Biochemist: A tryptophan stands out among the helical residues of this site on archaeal 30S ribosomal protein S9, the target of a 66-residue minibinder.

The target sequence is: MAQALRVDPYKTVFVGKRKEAVARLKVERGQGRVMINGMPVELIGNWVVREKILVPLRLAEEVWRTHNFYINVQGGGIMGQADACAIAIARAIVAIDPDLKPVIERYDYHLLSGDPRRTEPKKPNRRSARRFKQKSYR

The starting binder is: SKKERIAQLKRDYRAFRRKMLRIIRELKRDAEGGSKLSLEILKEFKKAYRKSKERYEEFLAGLENE

Predicted complex (target, then binder):
Amino acid sequence: MAQALRVDPYKTVFVGKRKEAVARLKVERGQGRVMINGMPVELIGNWVVREKILVPLRLAEEVWRTHNFYINVQGGGIMGQADACAIAIARAIVAIDPDLKPVIERYDYHLLSGDPRRTEPKKPNRRSARRFKQKSYR
Amino acid sequence: SKKERIAQLKRDYRAFRRKMLRIIRELKRDAEGGSKLSLEILKEFKKAYRKSKERYEEFLAGLENE
Repeated sequence: MAQALRVDPYKTVFVGKRKEAVARLKVERGQGRVMINGMPVELIGNWVVREKILVPLRLAEEVWRTHNFYINVQGGGIMGQADACAIAIARAIVAIDPDLKPVIERYDYHLLSGDPRRTEPKKPNRRSARRFKQKSYR
Repeated sequence: SKKERIAQLKRDYRAFRRKMLRIIRELKRDAEGGSKLSLEILKEFKKAYRKSKERYEEFLAGLENE
């Protein structure tokens, strides 16, 4: 059965990461409730933070209206946390309904595939001390 | 302050509007070029934009009436 090869969204913790922020999302069937660290998303006072989280759900209204989303997010700043939540939500939406992948990608490809600029080289080939001297010259 | 919150809200909404209207324009152009996928996606973006705008207007009105 093809279902045995698919991730079960209701038994999966979806993870979104942005800079230092990490969001962990659990989804269940429900009536459209979205909880961030125990708080309803509607109570977030920063409109742009709230809409970063909600726009993917607005683009996936049927999934949103039939599911509850519970997110724990920690680390980073408030904008990074909002981005991390949006990434986790986007992954959950596509796991629930793969036909929504092109819709989410048109909004923001980086929600479903990591941003290459976020991959910091931990071991640069150049000697960092030389580069720091050149950058610090006045 | 209430004035600073309203001003910041308006700036954030304008940035959101610019992004969404750019995507909608691009989808319209692709749909006019024959892309049926872009036509389907366009309908979803228009609906999402309208709902986010409506929520913005409600939120702004609430802040102005505090």

How do they meet?

Structural biologist: Two binder helices lie across a surface running from the target's Trp47 to its Arg106 and Tyr107. Every structure and outcome here is computed rather than measured, with each mutant's predicted interface compared against that of the current lead, the best design so far.

Biochemist: What does Leu27Lys do in the binder's first helix?

Structural biologist: Leu27 rests against the target's Arg106. The substitution is predicted to weaken binding greatly, and no reliable placement of the binder emerges. Leucine probably covers the arginine's hydrocarbon stem, whereas lysine brings a repelling positive charge.

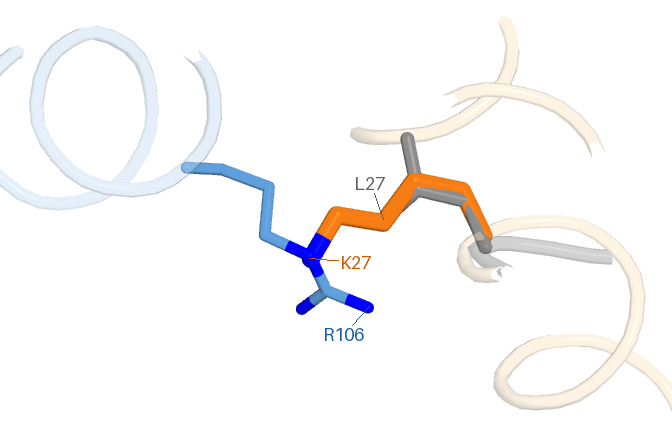
Leu27Lys beside target Arg106, overlaid on the earlier pose, with the old side chain gray, the new one orange and the target blue. The close-ups each come from a single predicted structure, whose polar contacts are dashed; some don't hold up in repeat predictions, and the text doesn't count them.

Biochemist: And Phe59Thr, in the second helix?

Structural biologist: Phe59 lies against Gly45 in a target loop. Predicted affinity rises, and this mutant becomes the current lead. Threonine makes no consistent target contact here, so the contacts don't explain the gain, though shedding a bulky ring may let the helix settle differently.

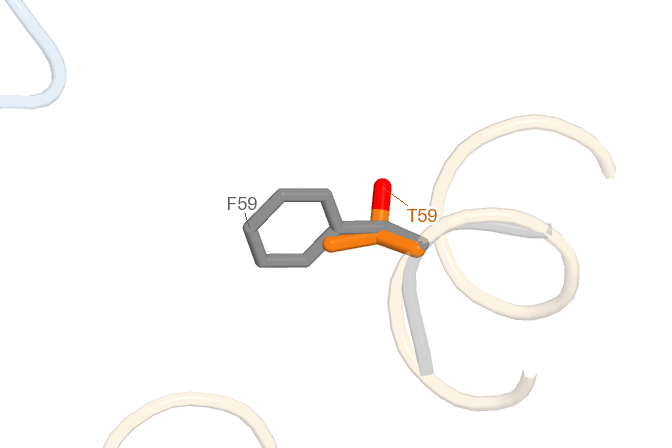
Phe59Thr in the new pose, with no target residue near enough to draw.

Biochemist: With Thr59 kept, what about reversing a charge through Arg55Glu?

Structural biologist: Arg55 forms a salt bridge with the target's Glu61 and touches its Trp64, but also sits near its positive Arg65. The reversal is computed to be unfavorable. The binder adopts a different pose, with Glu55 meeting the target's Trp47 and pairing with its Arg50. That new pairing apparently fails to repay what is lost.

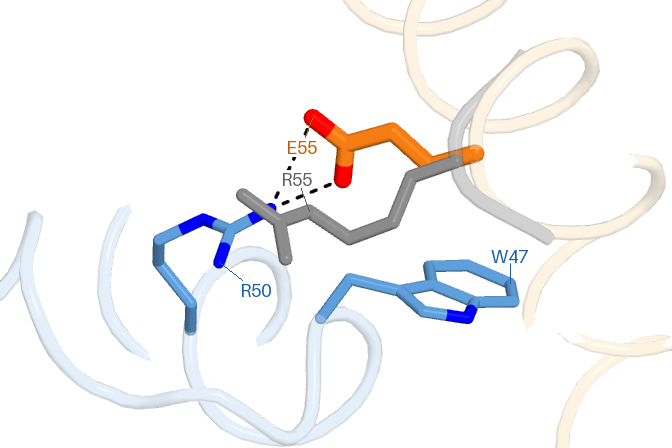
Arg55Glu in the new pose, with target Trp47 and Arg50.

Biochemist: How does Gln8Phe fare?

Structural biologist: Gln8, early in the first helix, touches the target's Trp47. Predicted affinity is essentially unchanged, so glutamine stays. Phenylalanine meets the same tryptophan, which suggests that an aromatic ring adds little from this position.

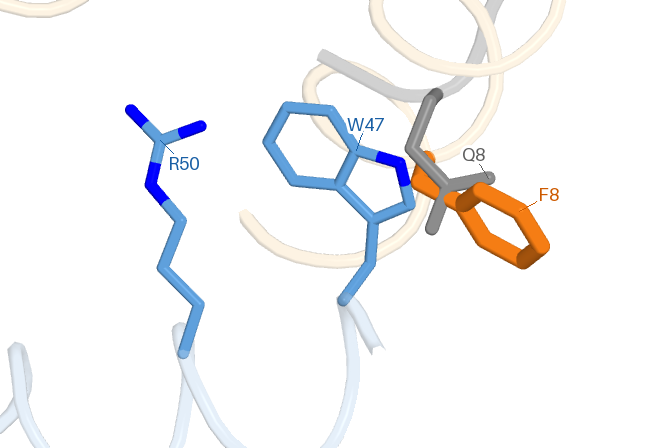
Gln8Phe with target Trp47 and Arg50.

Biochemist: And Asp12Asn, a turn further along?

Structural biologist: Asp12 also lies against the target's Trp47. The substitution is computed to be about neutral and isn't kept. Asparagine touches the target's Glu51 instead. The two binder side chains are similar in size and polarity, so the negative charge itself seems dispensable.

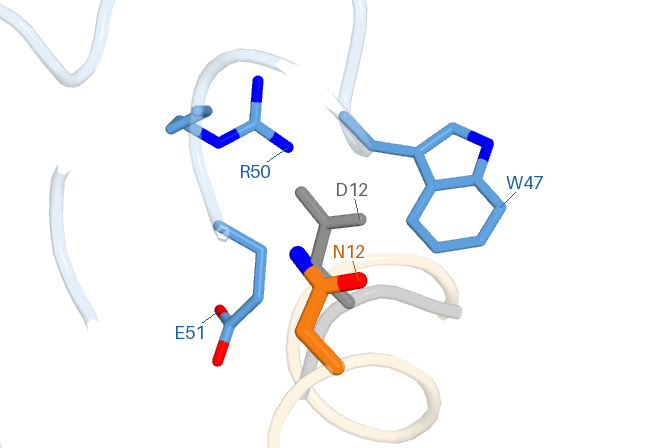
Asp12Asn with target Trp47, Arg50 and Glu51.

Biochemist: What happens with Leu27Tyr?

Structural biologist: This replaces the leucine lying along the target's Arg106. It is strongly disfavored by the calculation, which yields no dependable bound arrangement. Tyrosine can stack on arginine, but its long, rigid side chain may not fit where leucine does.

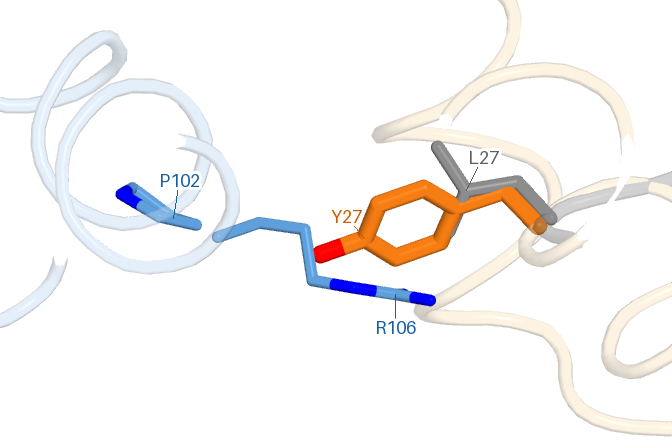
Leu27Tyr overlaid on the earlier pose, with target Pro102 and Arg106.

Biochemist: What about tyrosine in the second helix, with Ala48Tyr?

Structural biologist: Ala48 sits against the target's Leu59. Predicted affinity falls sharply, and the binder's position becomes uncertain. Alanine's methyl group probably lets the helices approach closely, leaving too little room for a ring.

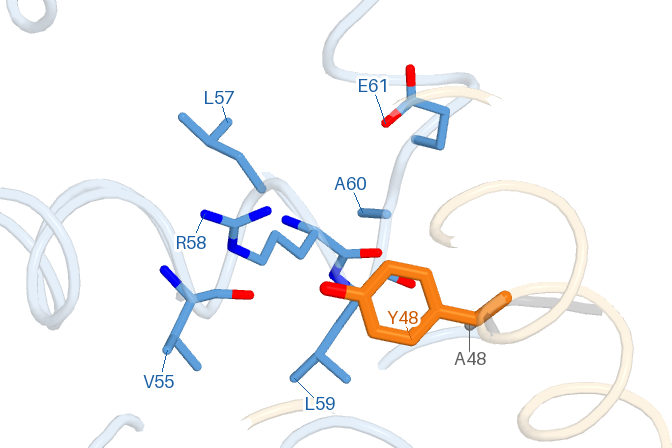
Ala48Tyr overlaid on the earlier pose, with target residues including Val55, Arg58 and Leu59.

Biochemist: And the smaller step, Ala48Val?

Structural biologist: Starting from the same alanine contact with the target's Leu59, this is predicted to weaken binding, though less severely. Valine reaches the target's Val55 and Arg58 as well as Leu59. Touching more residues needn't mean fitting better: its branched side chain may crowd the interface, and it suits a helix less well than alanine.

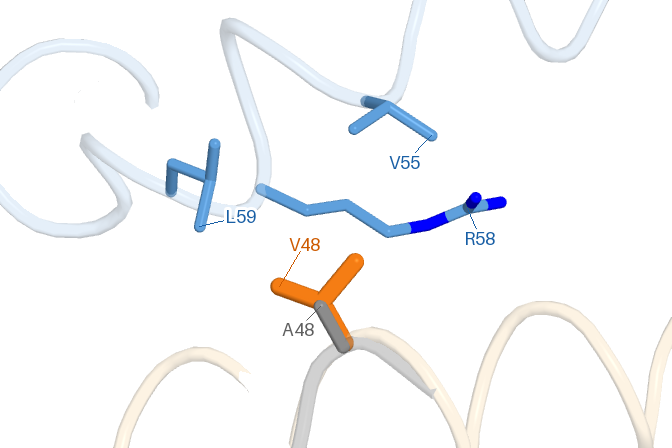
Ala48Val in the new pose, with target Val55, Arg58 and Leu59.

Biochemist: What does Phe16Val do?

Structural biologist: In the current lead, Phe16 reaches from the first helix to the target's Arg58, Leu59 and Tyr107. The mutant is computed to be highly unfavorable, with no trustworthy docking arrangement. Valine is still hydrophobic, but presumably too short to fill the space the ring occupies.

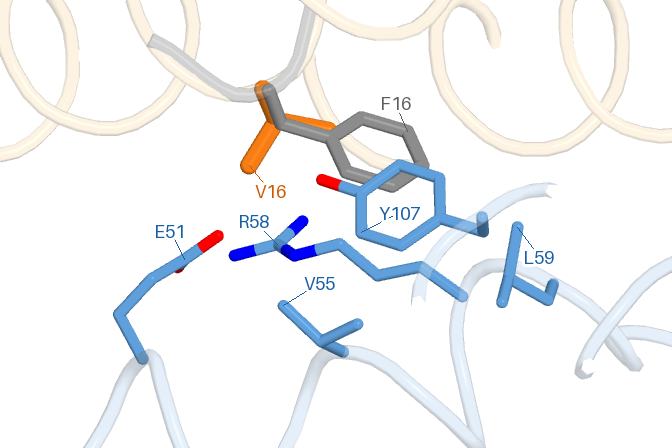
Phe16Val overlaid on the earlier pose, with target residues including Arg58, Leu59 and Tyr107.

Biochemist: And Phe45Ser, on the other helix?

Structural biologist: Phe45 nestles among the target's Val103, Arg106 and Tyr107. Predicted affinity falls steeply, and the complex no longer takes a well-defined form. A small, polar serine would probably leave that patch uncovered, giving up the benefit of burying nonpolar surface.

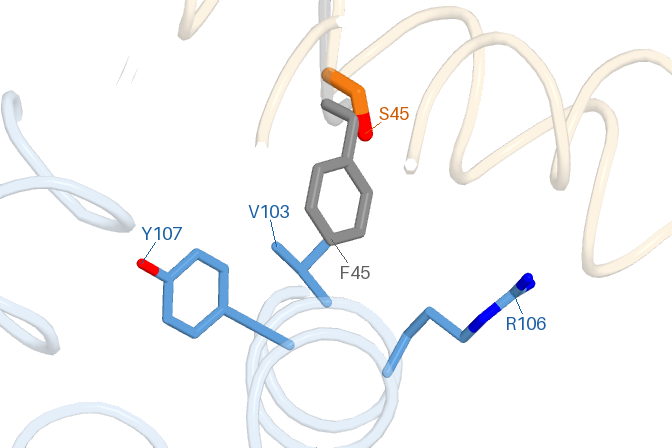
Phe45Ser overlaid on the earlier pose, with target Val103, Arg106 and Tyr107.

Biochemist: How about going from polar to hydrophobic, with Ser52Leu?

Structural biologist: Ser52, in the second helix, only grazes the target's Arg58 in the current lead. The substitution is predicted to weaken binding markedly. Leucine contacts the target's Trp47 and Glu51, while binder Phe16 picks up target Val48 and Glu51, and binder Thr59 reaches Trp47. Those added contacts don't explain the loss, although the extra bulk might disturb how the helices sit.

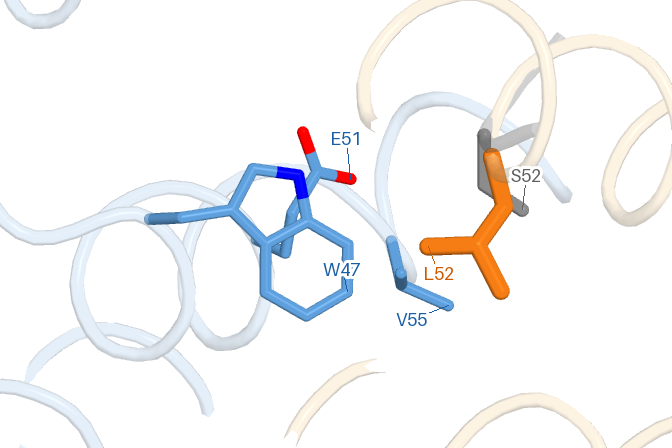
Ser52Leu in the new pose, with target Trp47, Glu51 and Val55.

Biochemist: What comes of removing a hydroxyl, with Tyr13Phe?

Structural biologist: Tyr13, in the first helix, makes only glancing contact with the target's Arg58. The change is favored by the calculation and joins Thr59 in the current lead. Phe13 lies against the target's Trp47. Without a hydroxyl that needs water or a hydrogen-bond partner, the ring may settle more easily beside the tryptophan.

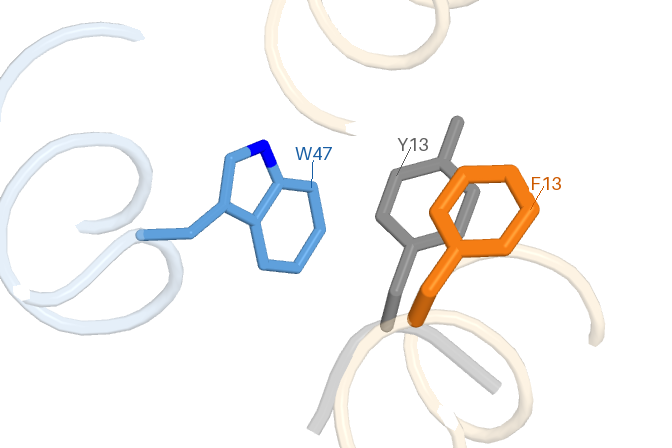
Tyr13Phe in the new pose, with target Trp47.

Biochemist: On that background, what does Leu27His do?

Structural biologist: Leu27 still leans on the target's Arg106. Predicted affinity falls a long way, and no convincing pose is found. With lysine, tyrosine and histidine all disfavored, the position seems to need leucine's nonpolar, aliphatic shape.

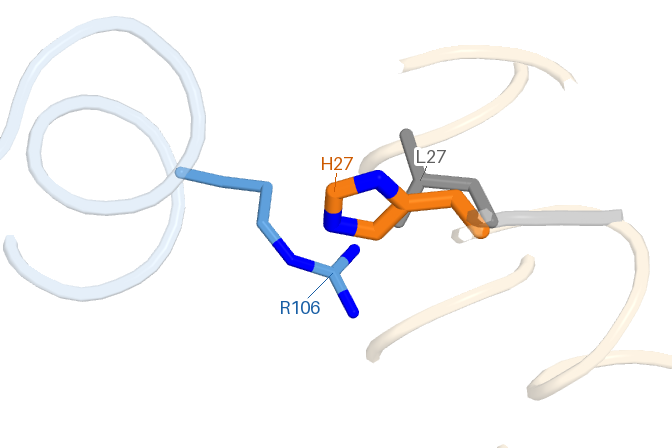
Leu27His overlaid on the earlier pose, with target Arg106.

Biochemist: And Ser52Gln, which keeps that position polar?

Structural biologist: In the current lead, Ser52 now hydrogen-bonds to the target's Glu51 and Arg58, and has a backbone hydrogen bond with its Trp47. The mutant is computed to be very unfavorable. Glutamine bonds to the target's Arg58 and Glu61, and the pose shifts. Binder Leu9 and Phe13 lose target Trp47, and binder Asp12 leaves target Val48 and approaches the like-charged Glu51. Binder Phe16 and Met20 gain target Arg58 and Leu59, respectively. As with leucine, the likely trouble is size.

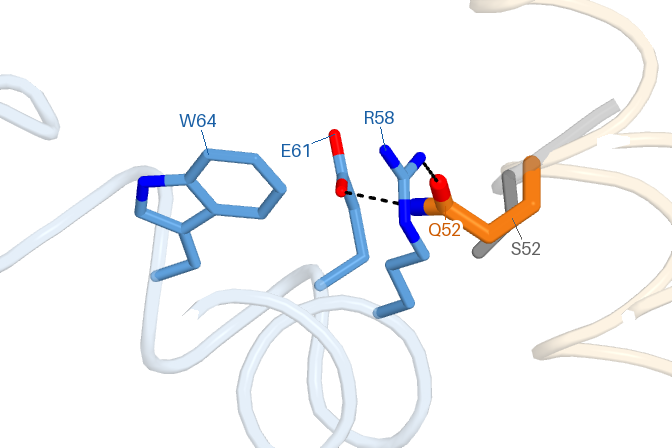
Ser52Gln in the new pose, with target Arg58, Glu61 and Trp64.

Biochemist: What about Asp12Met?

Structural biologist: Asp12 now touches the target's Trp47 and Val48. This substitution is predicted to weaken binding. Methionine keeps the tryptophan contact but trades Val48 for the target's Glu51. Since asparagine is tolerated, the cost more plausibly comes from a longer, nonpolar side chain than from losing the charge.

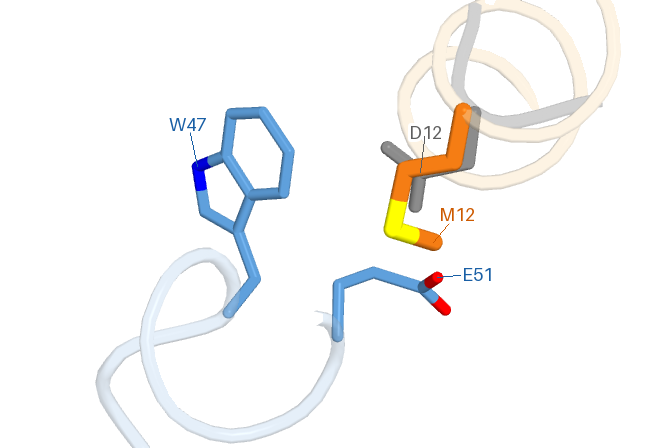
Asp12Met in the new pose, with target Trp47 and Glu51.

Biochemist: How does Ile23Glu turn out?

Structural biologist: Ile23, a helical turn from binder Leu27, also rests on the target's Arg106. The mutant is heavily disfavored by the calculation. Yet glutamate forms a salt bridge with that arginine, and binder Ile41 gains contact with it too. The ion pair probably can't compensate for losing hydrophobic packing and partly removing a carboxylate from water.

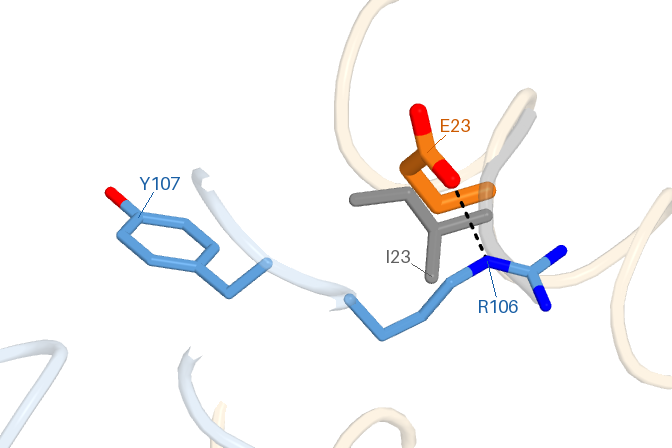
Ile23Glu with target Arg106 and Tyr107.

Biochemist: And Asp30Gln, further along the first helix?

Structural biologist: Asp30 makes a salt bridge with the target's Arg106. Predicted affinity falls drastically, leaving the binder without a credible placement. Neutral glutamine cannot preserve the ion pair, so the arginine appears to want a negative charge here, with nonpolar support from binder positions 23 and 27.

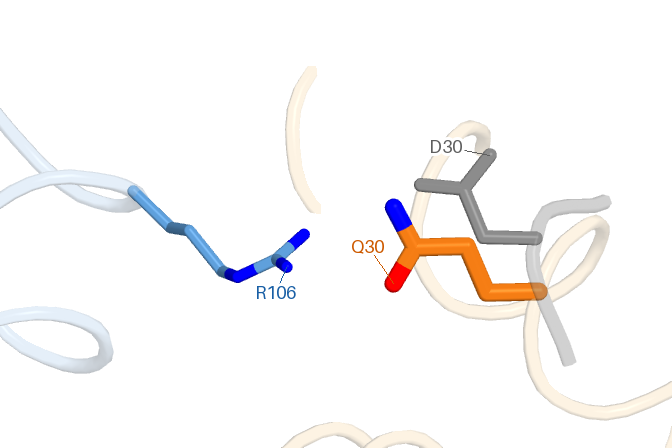
Asp30Gln with target Arg106.

Biochemist: What does Tyr56Ile do?

Structural biologist: Tyr56, in the second helix, lies against the target's Trp47. The substitution is predicted to weaken binding severely, and the bound geometry becomes unreliable. Isoleucine probably lacks the reach and flat aromatic surface that suit this tryptophan.

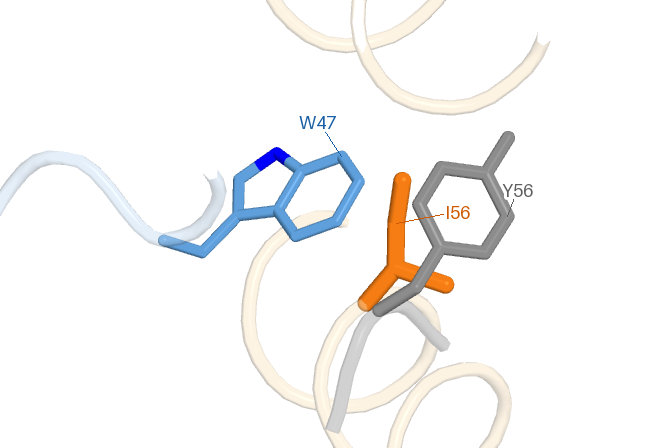
Tyr56Ile with target Trp47.

Biochemist: And the charge reversal Glu44Arg?

Structural biologist: Glu44, in the second helix, just brushes the target's Arg58 and Leu59. The reversal is computed to be favorable and is carried into the current lead. Arginine forms a salt bridge with the target's Glu62, hydrogen-bonds to the backbone of its Leu59 and lies against its Val103. A long, positive side chain likely suits this acidic stretch, with a tip for polar partners and a stem for packing.

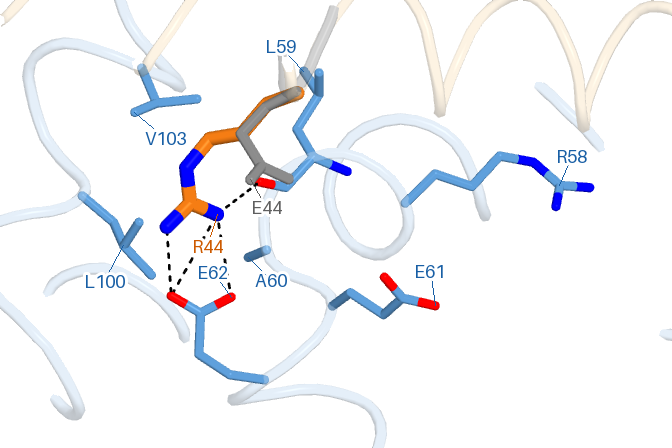
Glu44Arg with target residues including Leu59, Glu62 and Val103.

Biochemist: Which design comes out best overall?

Structural biologist: The one combining Phe59Thr, Tyr13Phe and Glu44Arg. It is strongly favored over the start by the calculation, and its interface is predicted with confidence. In this complex, binder Thr59 also touches the target's Trp47 and hydrogen-bonds to its Arg50.

Its sequence is: SKKERIAQLKRDFRAFRRKMLRIIRELKRDAEGGSKLSLEILKRFKKAYRKSKERYEETLAGLENE

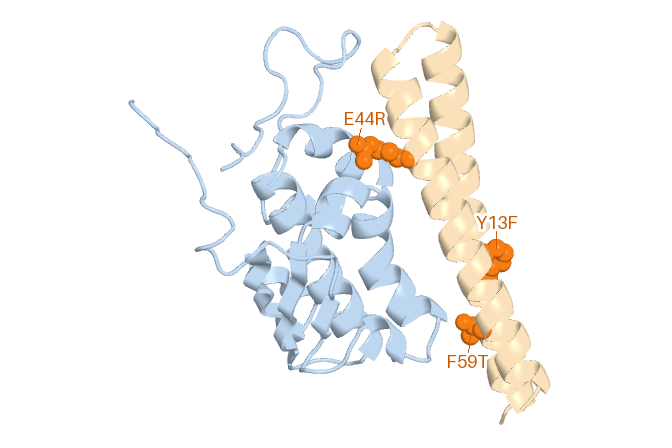
The whole final complex, with the target pale blue, the binder pale orange and the side chains that differ from the start as orange spheres.

Biochemist: So what does this target want from a binder?

Structural biologist: Around the target's Trp47, the predictions favor aromatic rings at binder Phe13, Phe16 and Tyr56, though another ring at position 8 adds nothing evident. Nearby, they prefer threonine to phenylalanine at binder position 59, and a short polar residue at 12.

Around the target's Arg106 and Tyr107, they favor hydrophobic packing from binder Ile23, Leu27 and Phe45, with Asp30 supplying the arginine's countercharge. Between these patches, binder positions 48 and 52 do best kept small, as alanine and serine. Positive residues at binder positions 44 and 55 are preferred to glutamate, with Arg44 pairing with the target's Glu62.

The predictions argue against adding bulk at binder positions 48 and 52, replacing the rings at 16, 45 and 56 with smaller side chains, neutralizing Asp30, or putting polar or charged groups at 23 and 27, even when that offers a new salt bridge.